# Nanobody variants against FliT

The target is the flagellar protein FliT from Alcaligenaceae.

Target sequence: MNTSVLGHYETIARISHRMLDEAQAKRWDQVLSLGEQYRQAVEVLRNQGVLSDNDREARRALISGILDDDARIRALIFPELERLGTLIGDLRHQRNVLQSYCKQSGHP

Starting nanobody, the first parent sequence (both chains are numbered sequentially): EVQLVESGGGLVQPGGSLRLSCAASGRIDRTYDSGWYRQAPGKGRELVAGISTIFGMTGYADSVKGRFTISRDNAKNTLYLQMNSLRPEDTAVYYCAFGTGVDDFYDPEDMDYWGQGTLVTVSS

Predicted structure:
């Protein structure tokens, strides 16, 4: 398969847009799977290695969309990370309180 | 602001080598595109080699492919151009530039910050 350089940018753009859709739907397992596909697509592009002046306007448009998707995906992920961090902290505190109670009372 | 200082230019015989350096200072954290451009007397400024950090892409003028290598050391904030097998037609003032675009270094007018230039003369 002889995919053009522009075609590789198109693939990355499609993956990033799907990642945004899945993040908006809070399907985090799909976001992780698509994130690996994104990484692989970027590696394929990097291995092409050499830009030309061809398709400059189309490339610029695709990159703008990719960067916008990335920003929106990050904005959706960051609150979820904060929520999970808070939940873990709350569970740890509850565990410590219950353990202290059981230690002081000695026997149930 | 970004400030750029080129070094490494000089007089060299045909077939020789030079390494250009461009030390960048200031707010370079969003300058994803960088490159070397040259201007021979009576001619416009043209891309020699470009490098972008987002996707890791490079680009070279056809006339320098296989002879010149661009690299960027983000820890040292320095852009390099290794020039091998130099020819008299490589004689020009070489400029470094940094830009906020992504994979968009072919047109000098899209670059945002420029160095002062360093002269490379290839002559017997």
């Amino acid at each position: 398969m002889n995919t053009s350089v522009l075609g590789h940018y198109e693939t990355i753009a499609r993956i990033s847009h799907r990642m945004l859709d899945e993040a908006q739907a809070k399907r985090w397992d799909q976001v992780l799977s698509l994130g690996e596909q994104y990484r692989q697509a970027v590696e394929v592009l990097r291995n092409q290695g050499v830009l030309s002046d061809n398709d400059r306007e189309a490339r610029r448009a695709l990159i703008s969309g990719i960067l916008d998707d990335d920003a929106r995906i990050r904005a959706l992920i960051f609150p979820e990370l904060e929520r999970l961090g808070t939940l873990i902290g709350d569970l740890r505190h509850q565990r410590n309180v219950l353990q202290s109670y059981c230690k002081q009372s000695g026997h149930p | 602001e970004v400030q750029l200082v080129e070094s490494g230019g000089g007089l060299v015989q045909p077939g020789g080598s030079l390494r250009l350096s461009c030390a960048a200072s200031g707010r370079i954290d969003r300058t994803y595109d960088s490159g070397w451009y040259r201007q021979a007397p009576g001619k416009g400024r043209e891309l020699v080699a470009g490098i972008s950090t987002i996707f890791g892409m490079t680009g070279y003028a056809d006339s320098v492919k296989g002879r010149f290598t661009i690299s960027r050391d983000n820890a040292k904030n320095t852009l390099y151009l290794q020039m091998n097998s130099l020819r008299p037609e490589d004689t020009a003032v070489y400029y470094c530039a940094f830009g906020t675009g992504v994979d968009d270094f072919y047109d000098p007018e899209d670059m945002d910050y420029w160095g002062q230039g360093t002269l490379v003369t290839v002559s017997s």

All structures and binding outcomes here are computed predictions, untested by experiment.

## Variant 1

Problem: The binder's Met57, in CDR2, rests against target Leu45, Gly49, Val50 and Leu51. What does M57N do to binding?

Solution: Predicted binding becomes much weaker, so the parent sequence stays. No reliable pose emerges. Asparagine is probably too short and polar for this hydrophobic patch.

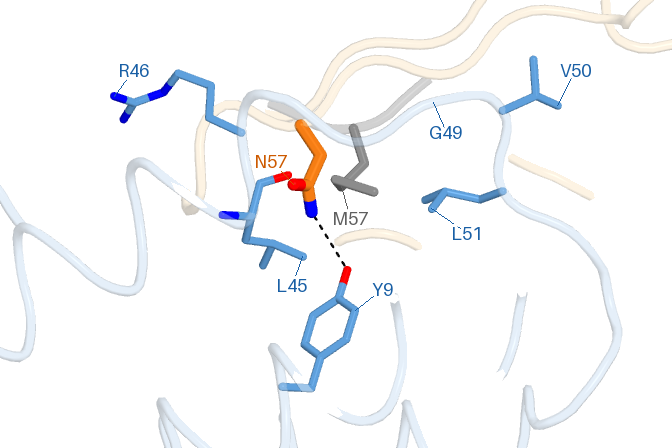
M57N near target Leu45, Gly49, Val50 and Leu51, with the old side chain gray, the new one orange and target residues blue. In every panel, a dashed line is a polar contact in that particular model; some don't hold up in repeat predictions, and the text doesn't count them.

## Variant 2

Problem: The binder's Phe55, in CDR2, contacts target Tyr9, Val42, Leu45 and Ile66, with a backbone hydrogen bond to Arg46. Would F55N beat the parent sequence?

Solution: Probably not; it is predicted to fall far short and is dropped. Its placement is uncertain, but a small amide seems a poor substitute for a ring among nonpolar helix residues.

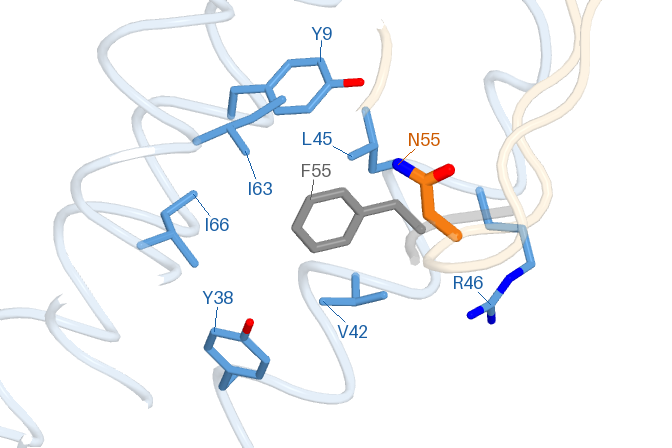
F55N overlaid on the parent pose, near target Tyr9, Val42, Leu45 and Ile66.

## Variant 3

Problem: The binder's Val102, in CDR3, touches target Ile63. Does V102I improve complementarity?

Solution: No, modelled binding worsens, and valine stays. There is no dependable pose to inspect. Isoleucine remains hydrophobic, so the trouble may be the shape of its larger, β-branched side chain.

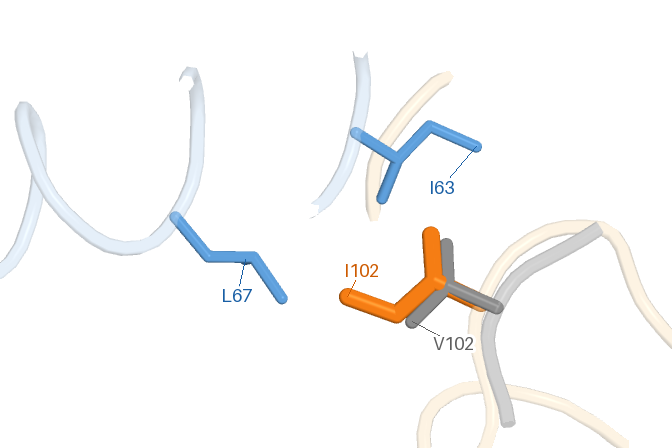
V102I beside target Ile63 and Leu67.

## Variant 4

Problem: The binder's Phe55 covers the patch around target Val42, while its Tyr106, in CDR3, contacts target Leu51, Ser52 and Asp53 and hydrogen-bonds to the Leu51 backbone. With F55V/Y106P, which way would binding move?

Solution: Sharply downward, the prediction says, with no settled pose, and both mutations are dropped. Valine covers less surface and proline cannot donate a hydrogen bond; either could be responsible.

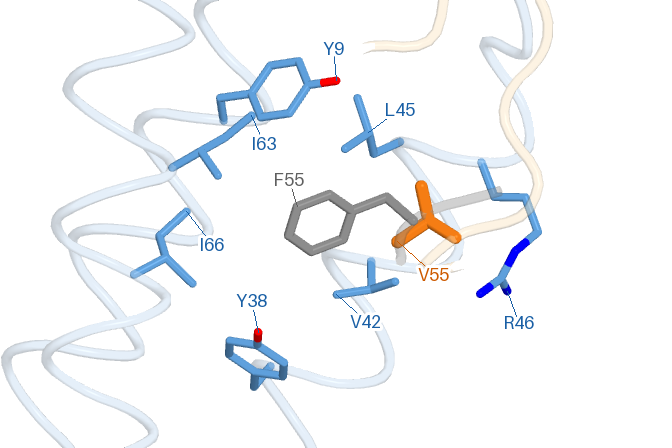
F55V overlaid on the parent pose, near target Tyr9, Val42, Leu45 and Ile66.

## Variant 5

Problem: The binder's Met57 lies against target Leu45 and the Gly49–Leu51 loop. Does M57D damage binding?

Solution: It does; predicted binding suffers badly, and methionine stays. The complex cannot be modelled reliably. Like asparagine, aspartate probably sacrifices hydrophobic contact, and its charge would be costly to bury.

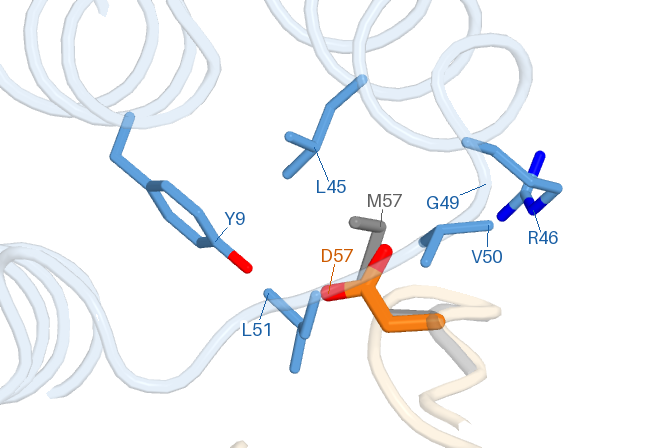
M57D overlaid on the parent pose, near target Leu45, Val50 and Leu51.

## Variant 6

Problem: The binder's Met57 and Tyr106 both touch target Leu51. What consequence does M57D/Y106G have?

Solution: Computed binding becomes far weaker, the pose is uncertain, and the pair is discarded. Glycine removes the ring and its hydroxyl, but M57D alone already causes a large loss, so this says little about position 106.

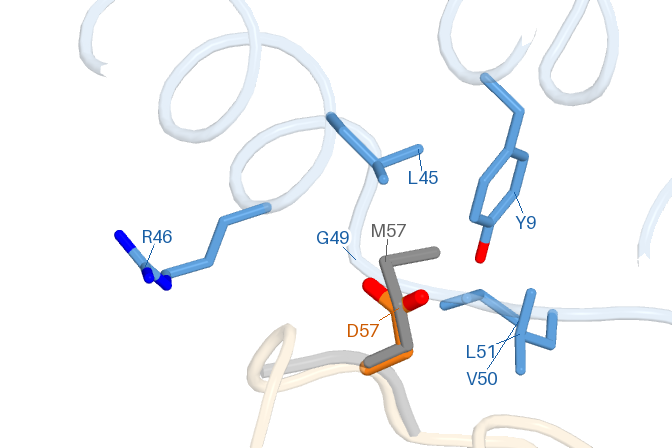
The M57D mutation of this pair overlaid on the parent pose, near target Leu45 and Leu51.

## Variant 7

Problem: The binder's Asp110, in CDR3, forms salt bridges with target Arg56 and Arg60. Would D110T outdo the parent sequence?

Solution: Most likely, yes; predicted binding improves, and this becomes the parent sequence. Thr110 only grazes Arg60. The binder's Asp107 now leans on Arg56 and pairs with Arg60, while its Asp104 loses the bridge to Arg56. Removing one acid from this acid-rich loop may let the others settle more comfortably.

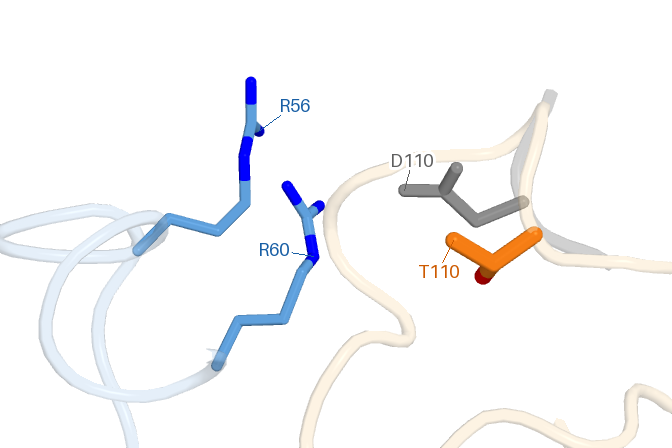
D110T beside target Arg56 and Arg60.

## Variant 8

Problem: The binder's Asp103, in CDR3, hydrogen-bonds to target Tyr9, contacts Tyr9, Leu51 and Ile63, and makes a backbone hydrogen bond to Arg59. Does D103Y improve the fit?

Solution: No, predicted binding worsens greatly, and aspartate stays. No trustworthy pose results. A bulky ring probably cannot reproduce the short carboxylate's bond to Tyr9 in this enclosed spot.

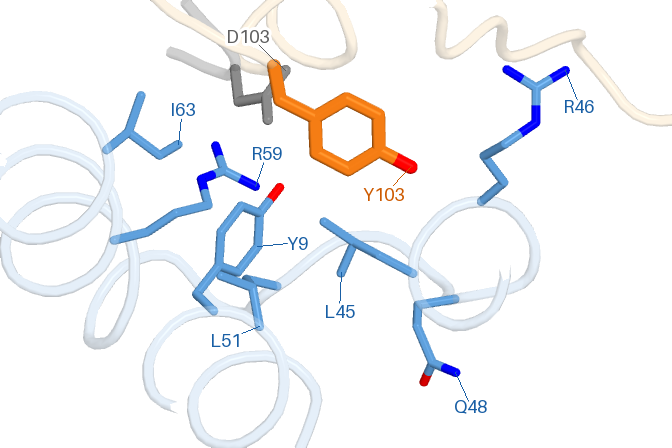
D103Y among target Tyr9, Leu51, Arg59 and Ile63.

## Variant 9

Problem: In CDR3, the binder's Phe105 rests on target Leu51 and its Thr110 grazes Arg60. Where would F105L/T110I send binding?

Solution: Far downward in the model, so neither is kept. Leu105 hardly reaches Leu51, and Ile110 still only brushes Arg60. Binder Tyr32, Ser52 and Met57 gain contacts with target Leu67, Leu51 and Tyr9, respectively. However, binder Thr58 loses its hydrogen bonding to target Gly49, and Asp103 its bond to Tyr9. These losses may explain the drop, though neither mutation can be singled out.

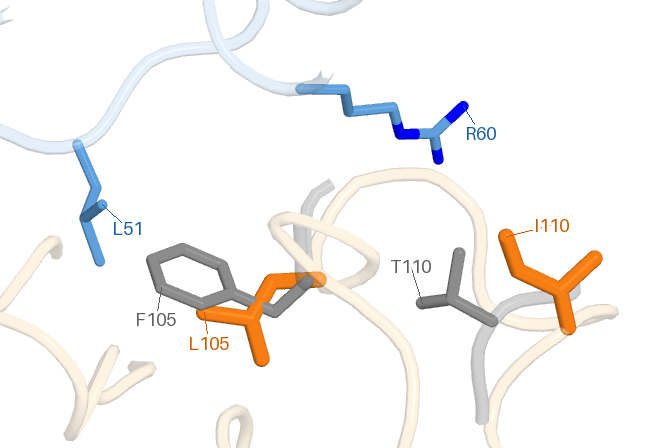
F105L/T110I beside target Leu51 and Arg60.

## Variant 10

Problem: The binder's Asp103 sits among target Tyr9, Leu51, Arg59 and Ile63. Does D103G harm binding?

Solution: It does, severely, by prediction; no clear pose remains and the mutation is dropped. With both tyrosine and glycine faring poorly, the position likely needs aspartate's particular size and hydrogen bonding.

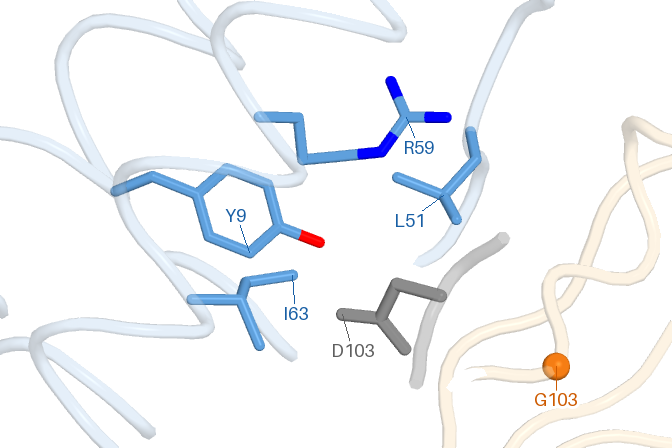
D103G overlaid on the parent pose, near target Tyr9, Leu51, Arg59 and Ile63.

## Variant 11

Problem: The binder's Val102 now touches target Ile63 and Leu67, and its Asp107 contacts Arg56 and pairs with Arg60. What effect does V102L/D107E have?

Solution: Predicted binding becomes stronger, making this the parent sequence. Leu102 lies along target Arg60, Ile63 and Ser64, while Glu107 leaves the arginines and approaches the like-charged target Asp53. Binder Tyr32, Ile54 and Phe55 pick up contacts with target Leu67, Ile63 and Ile66, respectively. Binder Met57 loses target Val50, and Thr58 its hydrogen bonding to Gly49.

Better hydrophobic packing may outweigh these costs. Leucine branches farther from the backbone than isoleucine, which could suit this helix face, but neither mutation is tested alone.

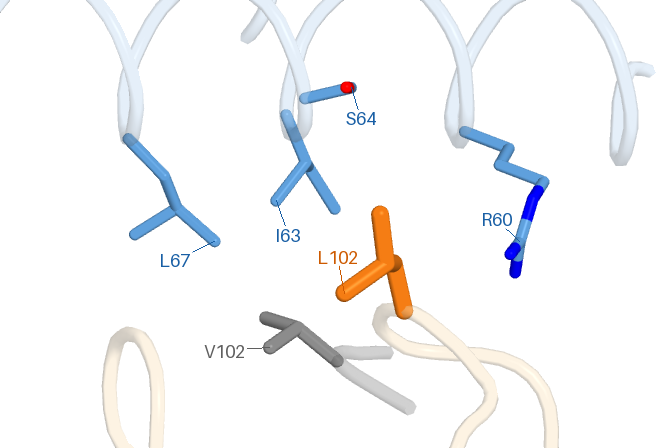
V102L beside target Arg60, Ile63, Ser64 and Leu67.

## Variant 12

Problem: In the new parent sequence, binder Asp103 still hydrogen-bonds to target Tyr9 and Arg59. Would D103G come out ahead here?

Solution: Probably not; it is predicted to trail badly, again without a reliable pose, and is discarded. The neighboring leucine apparently cannot compensate for losing the aspartate side chain.

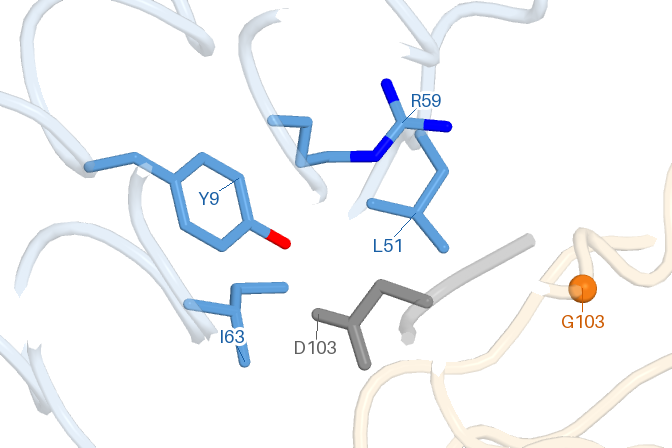
D103G overlaid on the updated parent pose, near target Tyr9, Leu51, Arg59 and Ile63.

## Variant 13

Problem: In CDR2, the binder's Ile54 contacts target Ile63 and its Gly56 just brushes Arg46. Does I54F/G56L improve complementarity?

Solution: No, computed binding is much worse, and both are dropped. The pose is unresolved. Added bulk on either side of binder Phe55 may crowd the interface, or the loop may need glycine's flexibility.

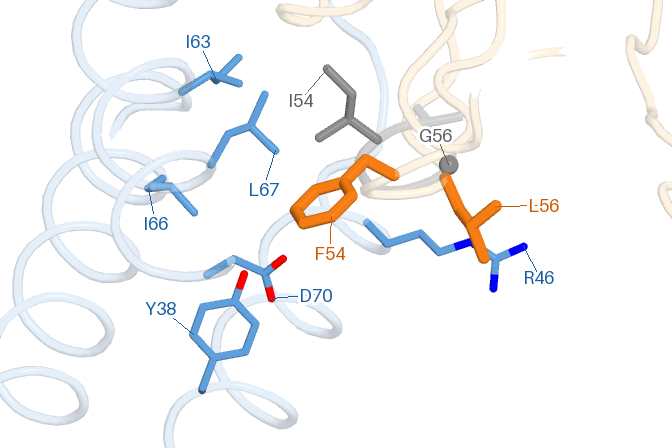
I54F/G56L near target Arg46, Ile63, Ile66 and Leu67.

## Variant 14

Problem: The binder's Gly101, in CDR3, makes only glancing contact with target Arg60. Which way would G101D move binding?

Solution: Steeply downward, most likely, so glycine stays. Although an acid might pair with Arg60, no convincing pose is predicted. The contacts do not explain this; the loop may need a backbone shape that favors glycine.

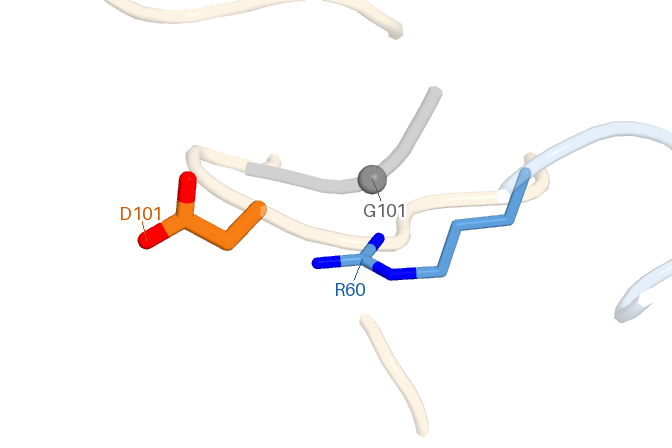
G101D overlaid on the parent pose, near target Arg60.

## Variant 15

Problem: The binder's Met57 contacts target Leu45 and Leu51, while its Tyr106 touches Leu51 and Ser52 and hydrogen-bonds to the Leu51 backbone. Does M57I/Y106F hurt binding?

Solution: It does; predicted binding falls heavily, with no dependable pose, and the pair is dropped. Isoleucine lacks methionine's flexible reach and phenylalanine lacks tyrosine's hydroxyl. Either difference could matter.

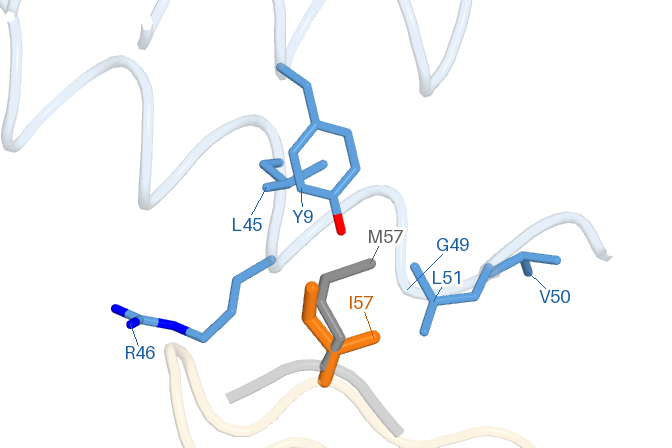
M57I overlaid on the parent pose, near target Leu45, Val50 and Leu51.

## Variant 16

Problem: The binder's Tyr32, in CDR1, rests on target Leu67, and its Gly56 skims Arg46. What follows from Y32F/G56L?

Solution: Modelled binding becomes much weaker, and the parent sequence stays. The binder shifts, with Leu56 against Arg46 and Phe32 making no consistent target contact. G56L appears in both this variant and variant 13, making it a suspect, but it is never isolated.

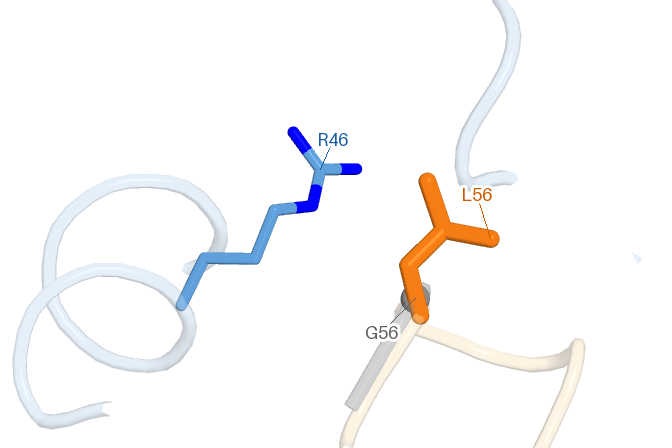
G56L beside target Arg46.

## Variant 17

Problem: The binder's Tyr106 lies against target Leu51 and Ser52, hydrogen-bonding to the Leu51 backbone. Would Y106L surpass the parent sequence?

Solution: Probably not; it is expected to bind far more weakly and is discarded. No reliable pose forms. This lone mutation suggests that a nonpolar side chain cannot replace tyrosine's ring and hydroxyl together.

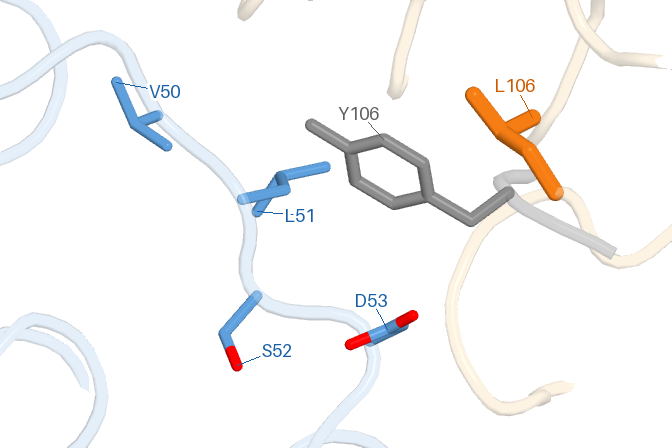
Y106L overlaid on the parent pose, near target Val50, Leu51, Ser52 and Asp53.

## What the target wants

The best design is variant 11, carrying V102L/D107E/D110T. It is predicted to bind far better than the starting nanobody, with moderate confidence in the modelled interface.

Final sequence: EVQLVESGGGLVQPGGSLRLSCAASGRIDRTYDSGWYRQAPGKGRELVAGISTIFGMTGYADSVKGRFTISRDNAKNTLYLQMNSLRPEDTAVYYCAFGTGLDDFYEPETMDYWGQGTLVTVSS

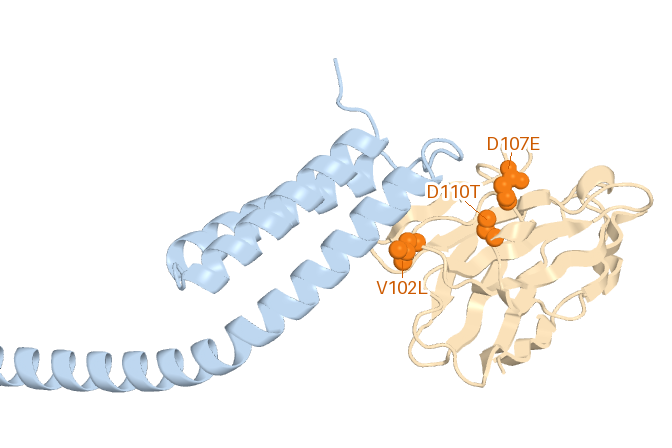
The final complex, with the target pale blue, the binder pale orange and side chains that differ from the start as orange spheres.

The predictions favor hydrophobic coverage from CDR2: Phe55 against target Tyr9, Ile12, Val42, Leu45 and Ile66, and Met57 against Leu45 and Leu51. Binder Ile54 and Tyr32 extend this coverage to target Ile63 and Leu67.

In CDR3, they favor Asp103 for its hydrogen bond to target Tyr9, and aromatic Phe105 and Tyr106 at target Leu51, with the tyrosine bonding to its backbone. The best design also has Leu102 along the target's Ile63 helix and Asp104 paired with target Arg56. Neutral threonine is preferred to aspartate at binder position 110, so more acid near the arginines is not automatically better. Glu107 accompanies a predicted gain but has no demonstrated benefit of its own.

The predictions argue against small polar residues at binder positions 55 and 57, isoleucine at 102, replacing Asp103 or Tyr106, aspartate at 101 and, less certainly, bulk at Gly56.